# Designing a nanobody against a YCII-related domain-containing protein

The target is a YCII-related domain-containing protein from Alphaproteobacteria.

Target sequence: MENIIFLIVRTDAPNSAEKRLAAMEAHIEYTISNKDRFYVGGAIRHIPDAAALGSAMIVKADSLDEARAFAAMDPFDKIGIYARTDVWLFNVGVGEWLPEDLKKF

Starting nanobody, numbered sequentially rather than by an antibody scheme: QVQLVESGGGSVQAGGSLRLSCAASGNTDSIKYMGWFRQGPGKEREGVASIYRKIGYTYYTDSVKGRFTISQDNAKNTIYLQMNSLKPEDTAMYFCAGQVEVSFDFLRIELYDYWGRGTQVTVSS

Predicted starting complex, target first:
Amino acid sequence: MENIIFLIVRTDAPNSAEKRLAAMEAHIEYTISNKDRFYVGGAIRHIPDAAALGSAMIVKADSLDEARAFAAMDPFDKIGIYARTDVWLFNVGVGEWLPEDLKKF
Amino acid sequence: QVQLVESGGGSVQAGGSLRLSCAASGNTDSIKYMGWFRQGPGKEREGVASIYRKIGYTYYTDSVKGRFTISQDNAKNTIYLQMNSLKPEDTAMYFCAGQVEVSFDFLRIELYDYWGRGTQVTVSS
Repeated sequence: MENIIFLIVRTDAPNSAEKRLAAMEAHIEYTISNKDRFYVGGAIRHIPDAAALGSAMIVKADSLDEARAFAAMDPFDKIGIYARTDVWLFNVGVGEWLPEDLKKF
Repeated sequence: QVQLVESGGGSVQAGGSLRLSCAASGNTDSIKYMGWFRQGPGKEREGVASIYRKIGYTYYTDSVKGRFTISQDNAKNTIYLQMNSLKPEDTAMYFCAGQVEVSFDFLRIELYDYWGRGTQVTVSS
């Protein structure tokens, strides 16, 4: 069965920096424990070294509902860091970071 | 507050092996990551391997993957670097380092708070 790929984009609630710091260890552990679900993930910022505005990740899931459930397990989500989460089916086209199982060429 | 002491350096022929140790003392509970960095002659210090102590997750720079293994004995507050298939290019002063704050940057030199004095590894042809 072909892997279904989802783009998940998170927008932080106001004043999230202290919450991010407080939950960072748990968030990293969640990420490491599930690293095979991720193709990529990271913080969204306006410029280098600025405070994070959100997070984005590209993940494997069997369905939209599973992708949403996986996102909700994040300790960052649980303590109210995110004001909004958008989840879309993502069609992979091009990239140099792609593992062999996603490359078209 | 934290002291790091490396040992196990020495001279070996290419293809050989060495095992480095780093013992941590003092306020060691504050250290989340421990790692190895190295500095070759005329080169900048670079990351080699690191370990997230709590869960044992390891990270390696590409040039040592498959040849080097980082491990830990938390009861002794010690990490190790098993270096196999050594090359002349691995010749360097090897430093143990500790990082207090968690981050996704497992080998970013600027984020490491504590440093040992280093142990020399020399690999001859």

All structures and binding outcomes here are computer predictions, not measurements.

## The CDR2 aromatics

Problem 1. In the binder's CDR2, Tyr52 goes to Met and Tyr57 to Arg. What happens to predicted affinity?

Solution. It falls sharply, and the starting design remains the parent sequence. Tyr52 hydrogen-bonds to target Glu25 and Glu29, and both tyrosines rest against target Ile32. The variant cannot be placed reliably, so it is only an inference that this helix needs at least one of the rings.

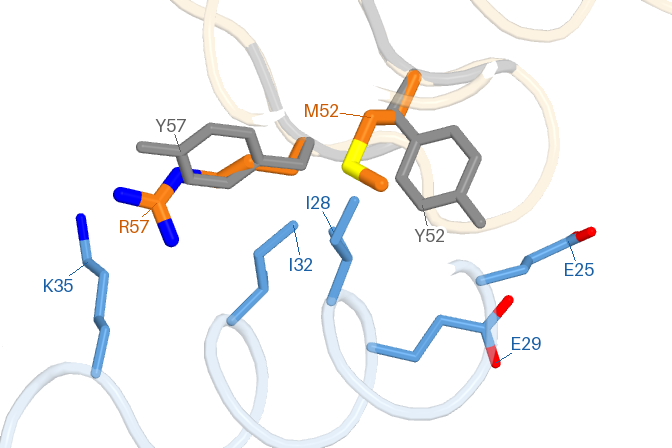
Tyr52 to Met and Tyr57 to Arg, overlaid on the parent's pose, with old side chains in gray, new ones in orange and target Glu25, Glu29 and Ile32 in blue. Dashes in these pictures mark polar contacts in a single prediction; the text counts only contacts that most of the models share.

Problem 2. What if the mutations are instead Tyr52 to Phe and Tyr57 to Phe?

Solution. The pair comes out ahead in the prediction and enters the parent sequence. Phe52 gives up the hydrogen bonds but still lies against target Glu29 and Ile32, while Phe57 stays on Ile32. Binder Lys32 also gains packing against target Glu25. The rings seem to matter more than their hydroxyls, though neither mutation can be credited alone.

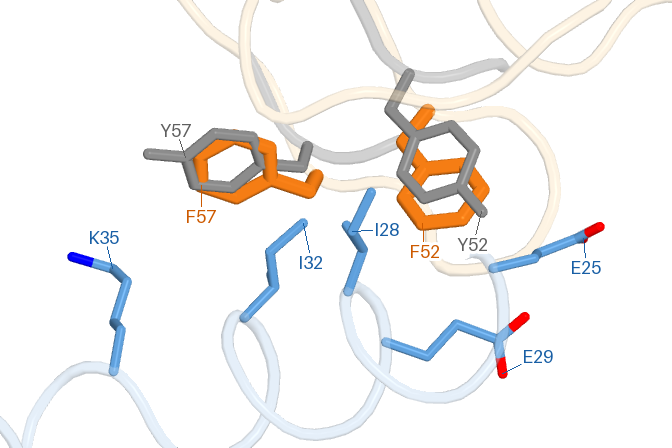
Tyr52 to Phe and Tyr57 to Phe, beside target Glu25, Glu29 and Ile32.

## CDR3 and the neighboring loops

Problem 3. How does the binder fare with Tyr33 to Phe in CDR1 and Phe104 to Leu in CDR3?

Solution. It comes out far behind in the prediction. In the parent, Tyr33 only grazes target Ile28, whereas Phe104 sits against target His27, Ile28 and Thr31. That makes the loss of the CDR3 ring the likelier cause, but the mutations come together and yield no trustworthy pose.

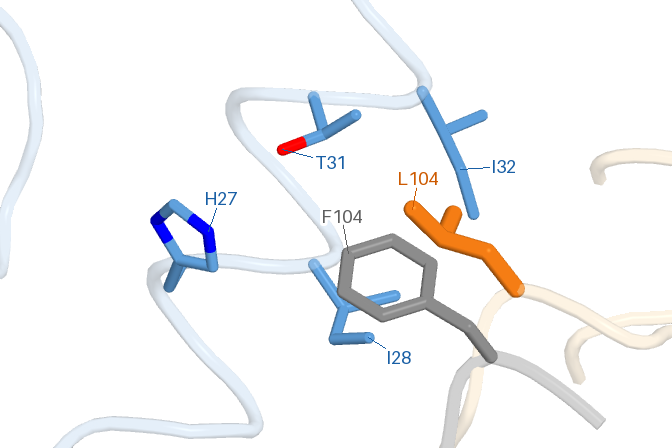
Phe104 to Leu, with target His27, Ile28 and Thr31.

Problem 4. What does Val102 to Ala in CDR3 do on its own?

Solution. Predicted affinity rises, and Ala102 is carried forward. Valine touches target Met24, Glu25 and Ile28; alanine keeps only Glu25, which binder Phe52 now reaches too. A smaller side chain may let the loops settle better against the helix, even while making fewer contacts itself.

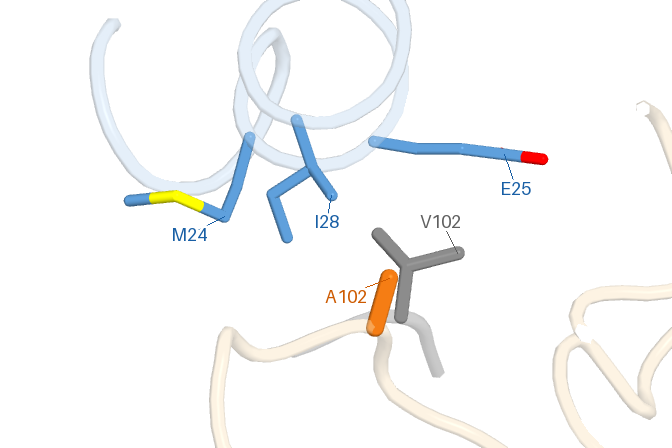
Val102 to Ala, with target Met24, Glu25 and Ile28.

Problem 5. Further along CDR3, what is the effect of Asp105 to Trp?

Solution. It is predicted to be deleterious, so aspartate stays. Binder Asp105 forms a salt bridge with target Lys104, in a loop at the target's C terminus. Tryptophan finds no lasting contact despite its size, and the lost charge pair probably explains the drop.

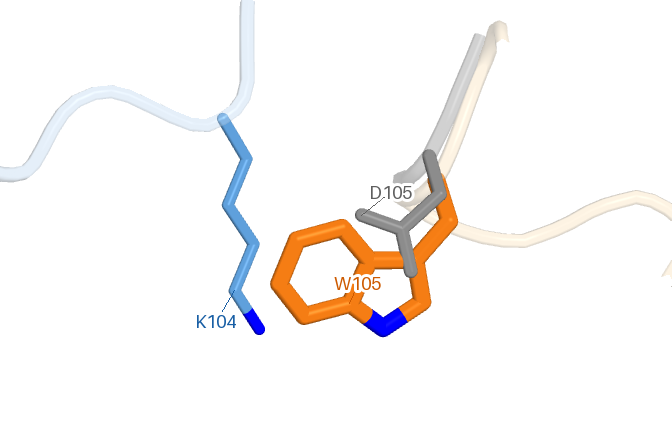
Asp105 to Trp, with target Lys104.

Problem 6. This trial combines Lys32 to Arg in CDR1 with Phe106 to Gln in CDR3. Where does it land?

Solution. It lands far behind the parent sequence in the prediction. Binder Lys32 lies against target Glu25, and binder Phe106 against target Ile32 and Phe105. No dependable structure emerges for the variant. Arginine preserves the charge, while glutamine puts a polar group opposite hydrophobic partners and looks the more disruptive change.

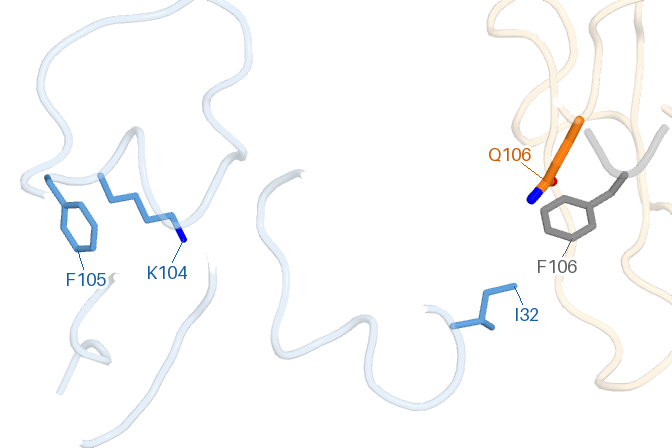
Phe106 to Gln, with target Ile32, Lys104 and Phe105.

Problem 7. What follows from Ile55 to Lys in CDR2 together with Ser103 to Leu in CDR3?

Solution. Predicted affinity falls steeply, and neither is kept. Ile55 nestles against target Glu29 and Ile32, while Ser103 merely brushes target Ile28. Lysine could in principle pair with the glutamate, but there is no reliable pose to show it. Either a charge beside target Ile32 or extra bulk in CDR3 could be responsible.

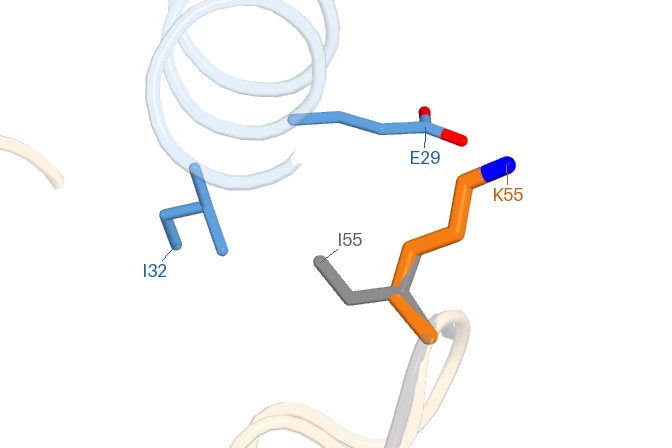
Ile55 to Lys, overlaid on the parent's pose, with target Glu29 and Ile32.

Problem 8. How about Tyr33 to Leu in CDR1 with Ser103 to Glu in CDR3?

Solution. The pair is predicted to be strongly deleterious. Both original residues make only glancing contact with target Ile28, and the variant's placement is uncertain, so the contacts do not explain the loss. An effect on loop shape is one possibility.

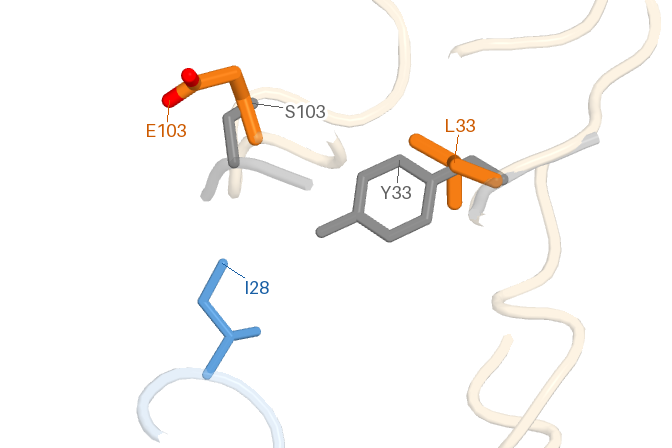
Tyr33 to Leu and Ser103 to Glu, overlaid on the parent's pose, with target Ile28.

Problem 9. Within CDR3, Glu101 goes to Arg and Ser103 to Thr. Which way does the prediction move?

Solution. Predicted affinity rises, and both mutations join the parent sequence. Glu101 skims target Leu21, whereas Arg101 has no stable partner; threonine brushes target Ile28 just as serine does. Direct contacts offer no explanation. The charge reversal might suit the glutamate-rich target helix, or threonine might steady the loop, but the trial does not separate them.

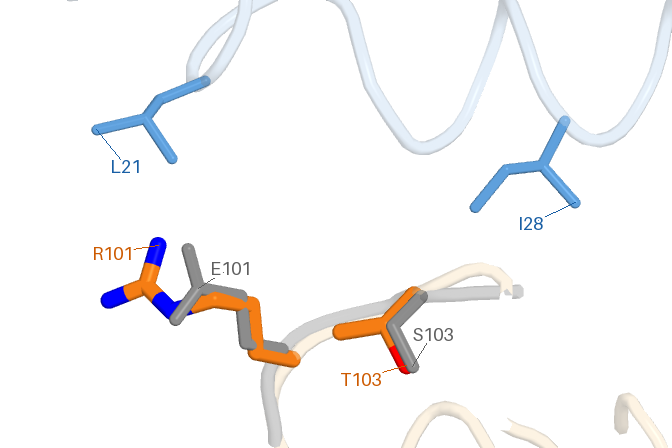
Glu101 to Arg and Ser103 to Thr, with target Leu21 and Ile28.

## Around the target's C-terminal loop

Problem 10. What does Tyr59 to Thr in CDR2 do?

Solution. It is predicted to be roughly neutral, and the parent keeps Tyr59. The tyrosine leans on target Phe105, while threonine makes no consistent contact. This particular interaction appears to contribute little.

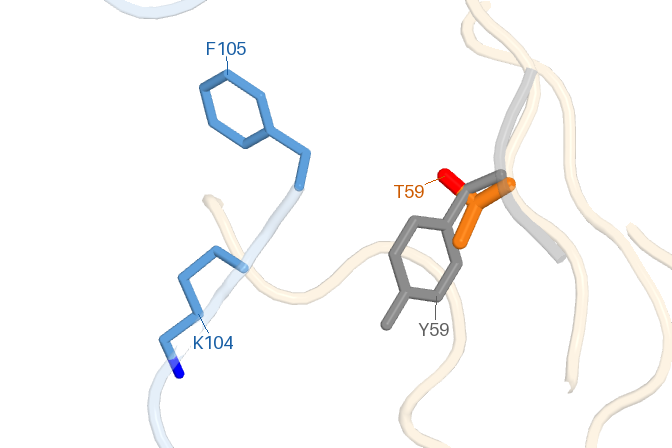
Tyr59 to Thr, with target Lys104 and Phe105.

Problem 11. How does the binder respond to Phe57 to Val in CDR2 plus Asp105 to Glu in CDR3?

Solution. It comes out behind in the prediction. Phe57 spans target Ile32 and Phe105, but valine reaches only Ile32. Glu105 keeps the negative charge yet loses the salt bridge to target Lys104, which suggests that side-chain length matters too. Binder Phe104 also loses contact with that lysine. Either mutation could account for the decline.

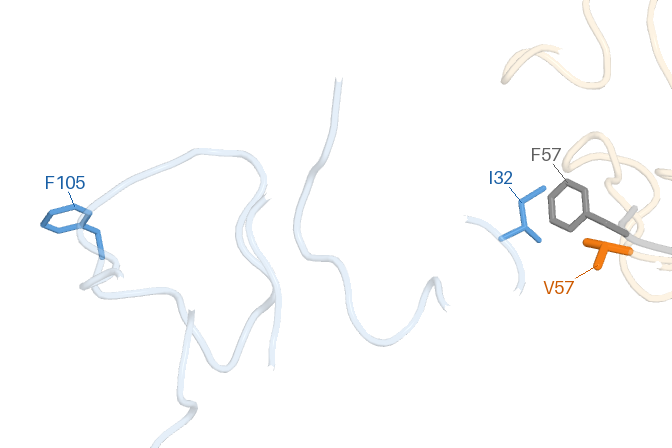
Phe57 to Val, with target Ile32 and Phe105.

Problem 12. What happens with the single CDR3 mutation Phe104 to Met?

Solution. Predicted affinity falls. In the current parent, binder Phe104 contacts Met24, His27, Ile28 and Thr31 on the target's helix, as well as Lys104 and Phe105 on its loop. Methionine retains only Ile28. Hydrophobicity alone seems insufficient, since a flexible chain does not cover this surface as the flat ring does.

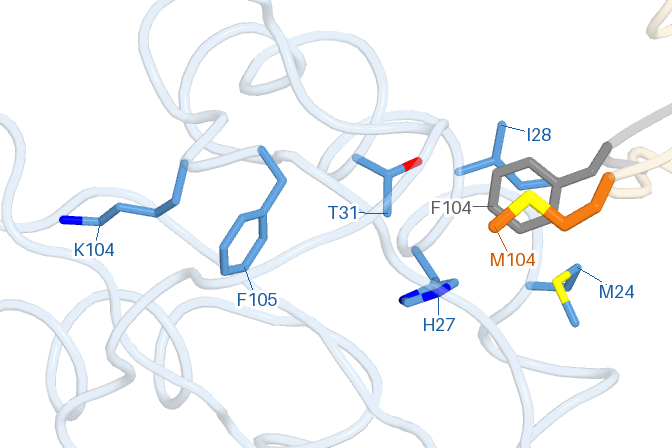
Phe104 to Met, with target Met24, His27, Ile28, Thr31, Lys104 and Phe105.

Problem 13. Suppose the binder takes Phe57 to Tyr and Asp105 to Tyr. What is the result?

Solution. The combination is predicted to be deleterious. Tyr57 holds on to target Ile32 but not target Phe105, and binder Tyr105 offers no steady contact in place of the salt bridge to target Lys104. As in trial 11, both mutations remove a link to the target's loop, and their shares of the loss are unknown.

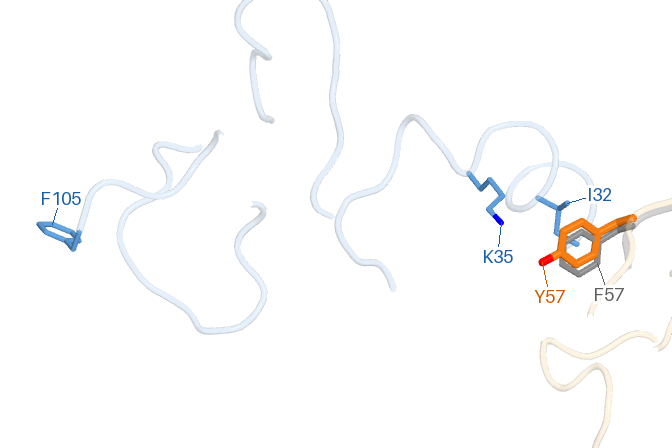
Phe57 to Tyr, with target Ile32, Lys35 and Phe105.

## Where the target's helix and loop meet

Problem 14. In CDR3, what comes of Phe104 to Trp together with Phe106 to Leu?

Solution. The variant comes out far behind in the prediction. Trp104 still meets target His27, Ile28 and Thr31, but loses target Met24, Lys104 and Phe105. Phe106 bridges target Ile28, Ile32 and Phe105, whereas leucine holds none of them. Binder Phe57 picks up target Lys35, which does not compensate. Tryptophan may be too bulky for its site, leucine too short for its own, or both.

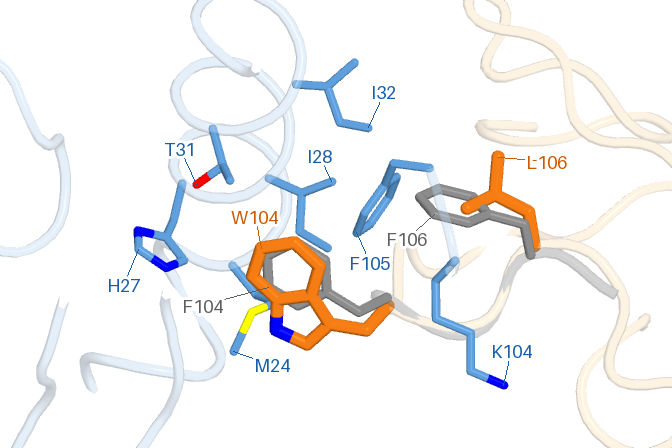
Phe104 to Trp and Phe106 to Leu, with target residues including His27, Ile28, Ile32 and Phe105.

Problem 15. Lys32 to Arg in CDR1 now comes with Phe106 to Met in CDR3. How does this pair fare?

Solution. Predicted affinity falls a long way. Arg32 reproduces both the lysine's packing and its salt bridge with target Glu25, but Met106 loses the ring's contacts with target Ile28, Ile32 and Phe105. This points to binder position 106, although it is never mutated alone.

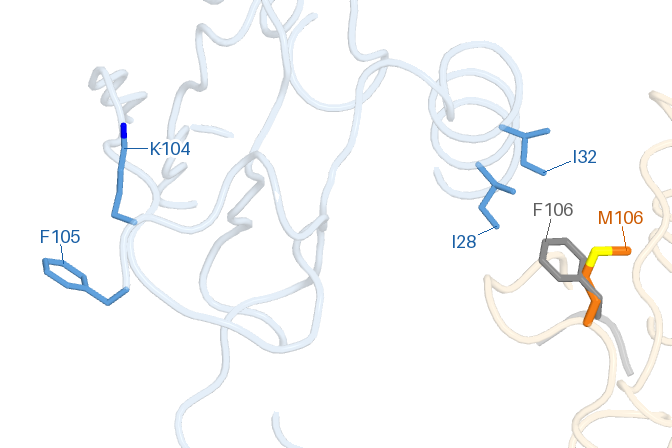
Phe106 to Met, with target Ile28, Ile32, Lys104 and Phe105.

Problem 16. What is the effect of Phe104 to Arg in CDR3?

Solution. It is predicted to be highly deleterious. Arginine lies along target Ile28 and Thr31 and hydrogen-bonds to the latter, but the ring's other contacts vanish. The effect spreads: binder Phe57 and Phe106 both lose target Phe105, and binder Asp105 loses its salt bridge. The ring may therefore help hold the target's loop against the rest of the binder.

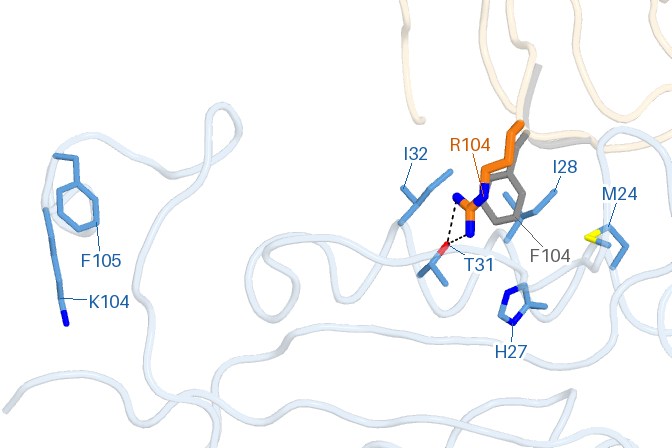
Phe104 to Arg, with target residues including Ile28, Thr31, Lys104 and Phe105.

Problem 17. One position earlier in CDR3, what does Thr103 to Glu do?

Solution. It comes out behind in the prediction, so threonine stays. Both side chains scarcely reach target Ile28, and the differences appear elsewhere. Binder Phe57 loses target Phe105, and binder Phe104 loses target Lys104 and Phe105. Glutamate perhaps shifts CDR3 enough to loosen its hold on the target's loop.

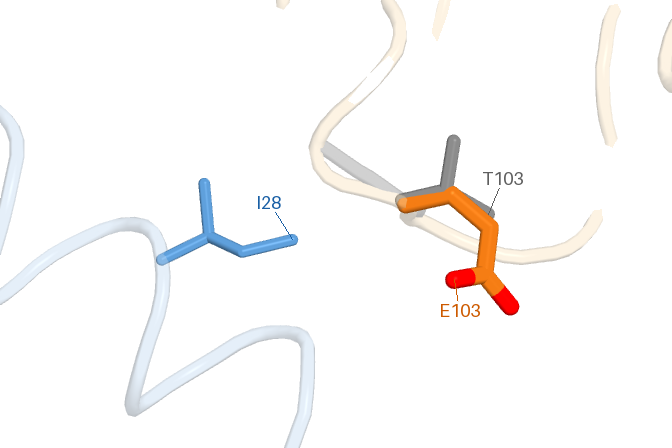
Thr103 to Glu, with target Ile28.

## The whole interface

The best design is the one from trial 9, carrying Tyr52 to Phe, Tyr57 to Phe, Glu101 to Arg, Val102 to Ala and Ser103 to Thr. It comes out far ahead of the start in the prediction, and its interface is modelled with moderate confidence.

Final sequence: QVQLVESGGGSVQAGGSLRLSCAASGNTDSIKYMGWFRQGPGKEREGVASIFRKIGFTYYTDSVKGRFTISQDNAKNTIYLQMNSLKPEDTAMYFCAGQVRATFDFLRIELYDYWGRGTQVTVSS

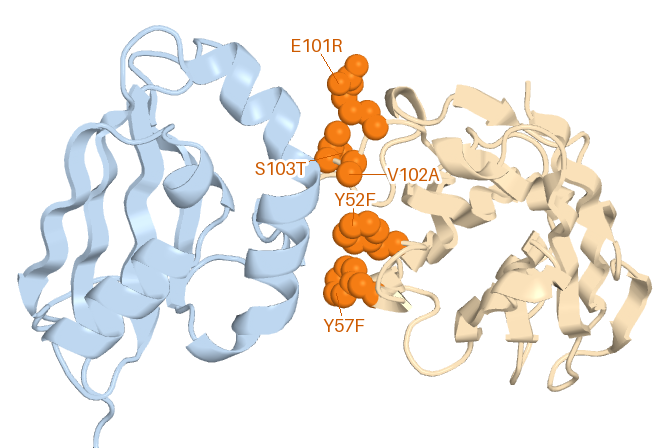
The final complex, with the target in pale blue, the binder in pale orange and side chains that differ from the start as orange spheres.

The predictions favor a binder that covers the target's helix around Ile28 and Ile32 with phenyl rings while also reaching its C-terminal loop. Binder Phe104 has the clearest support, since every replacement lowers predicted affinity. Phe106, Phe52 and Phe57, along with hydrophobic Ile55, extend that surface, though their evidence comes from paired mutations.

Around these rings, the favored design pairs charges: binder Asp105 with target Lys104, and binder Lys32 and Lys54 with target Glu25 and Glu29. The lysines' own contributions are not isolated. In CDR3, the predictions prefer a small alanine at 102 and the combination of Arg101 with Thr103, while Tyr59 in CDR2 appears replaceable.

They disfavor flexible or charged substitutes for binder Phe104, glutamate at 103 and loss of the aspartate at 105. Paired trials also caution against replacing binder Tyr33, Ile55 or Phe106. Above all, the predictions favor keeping helix and loop engaged together.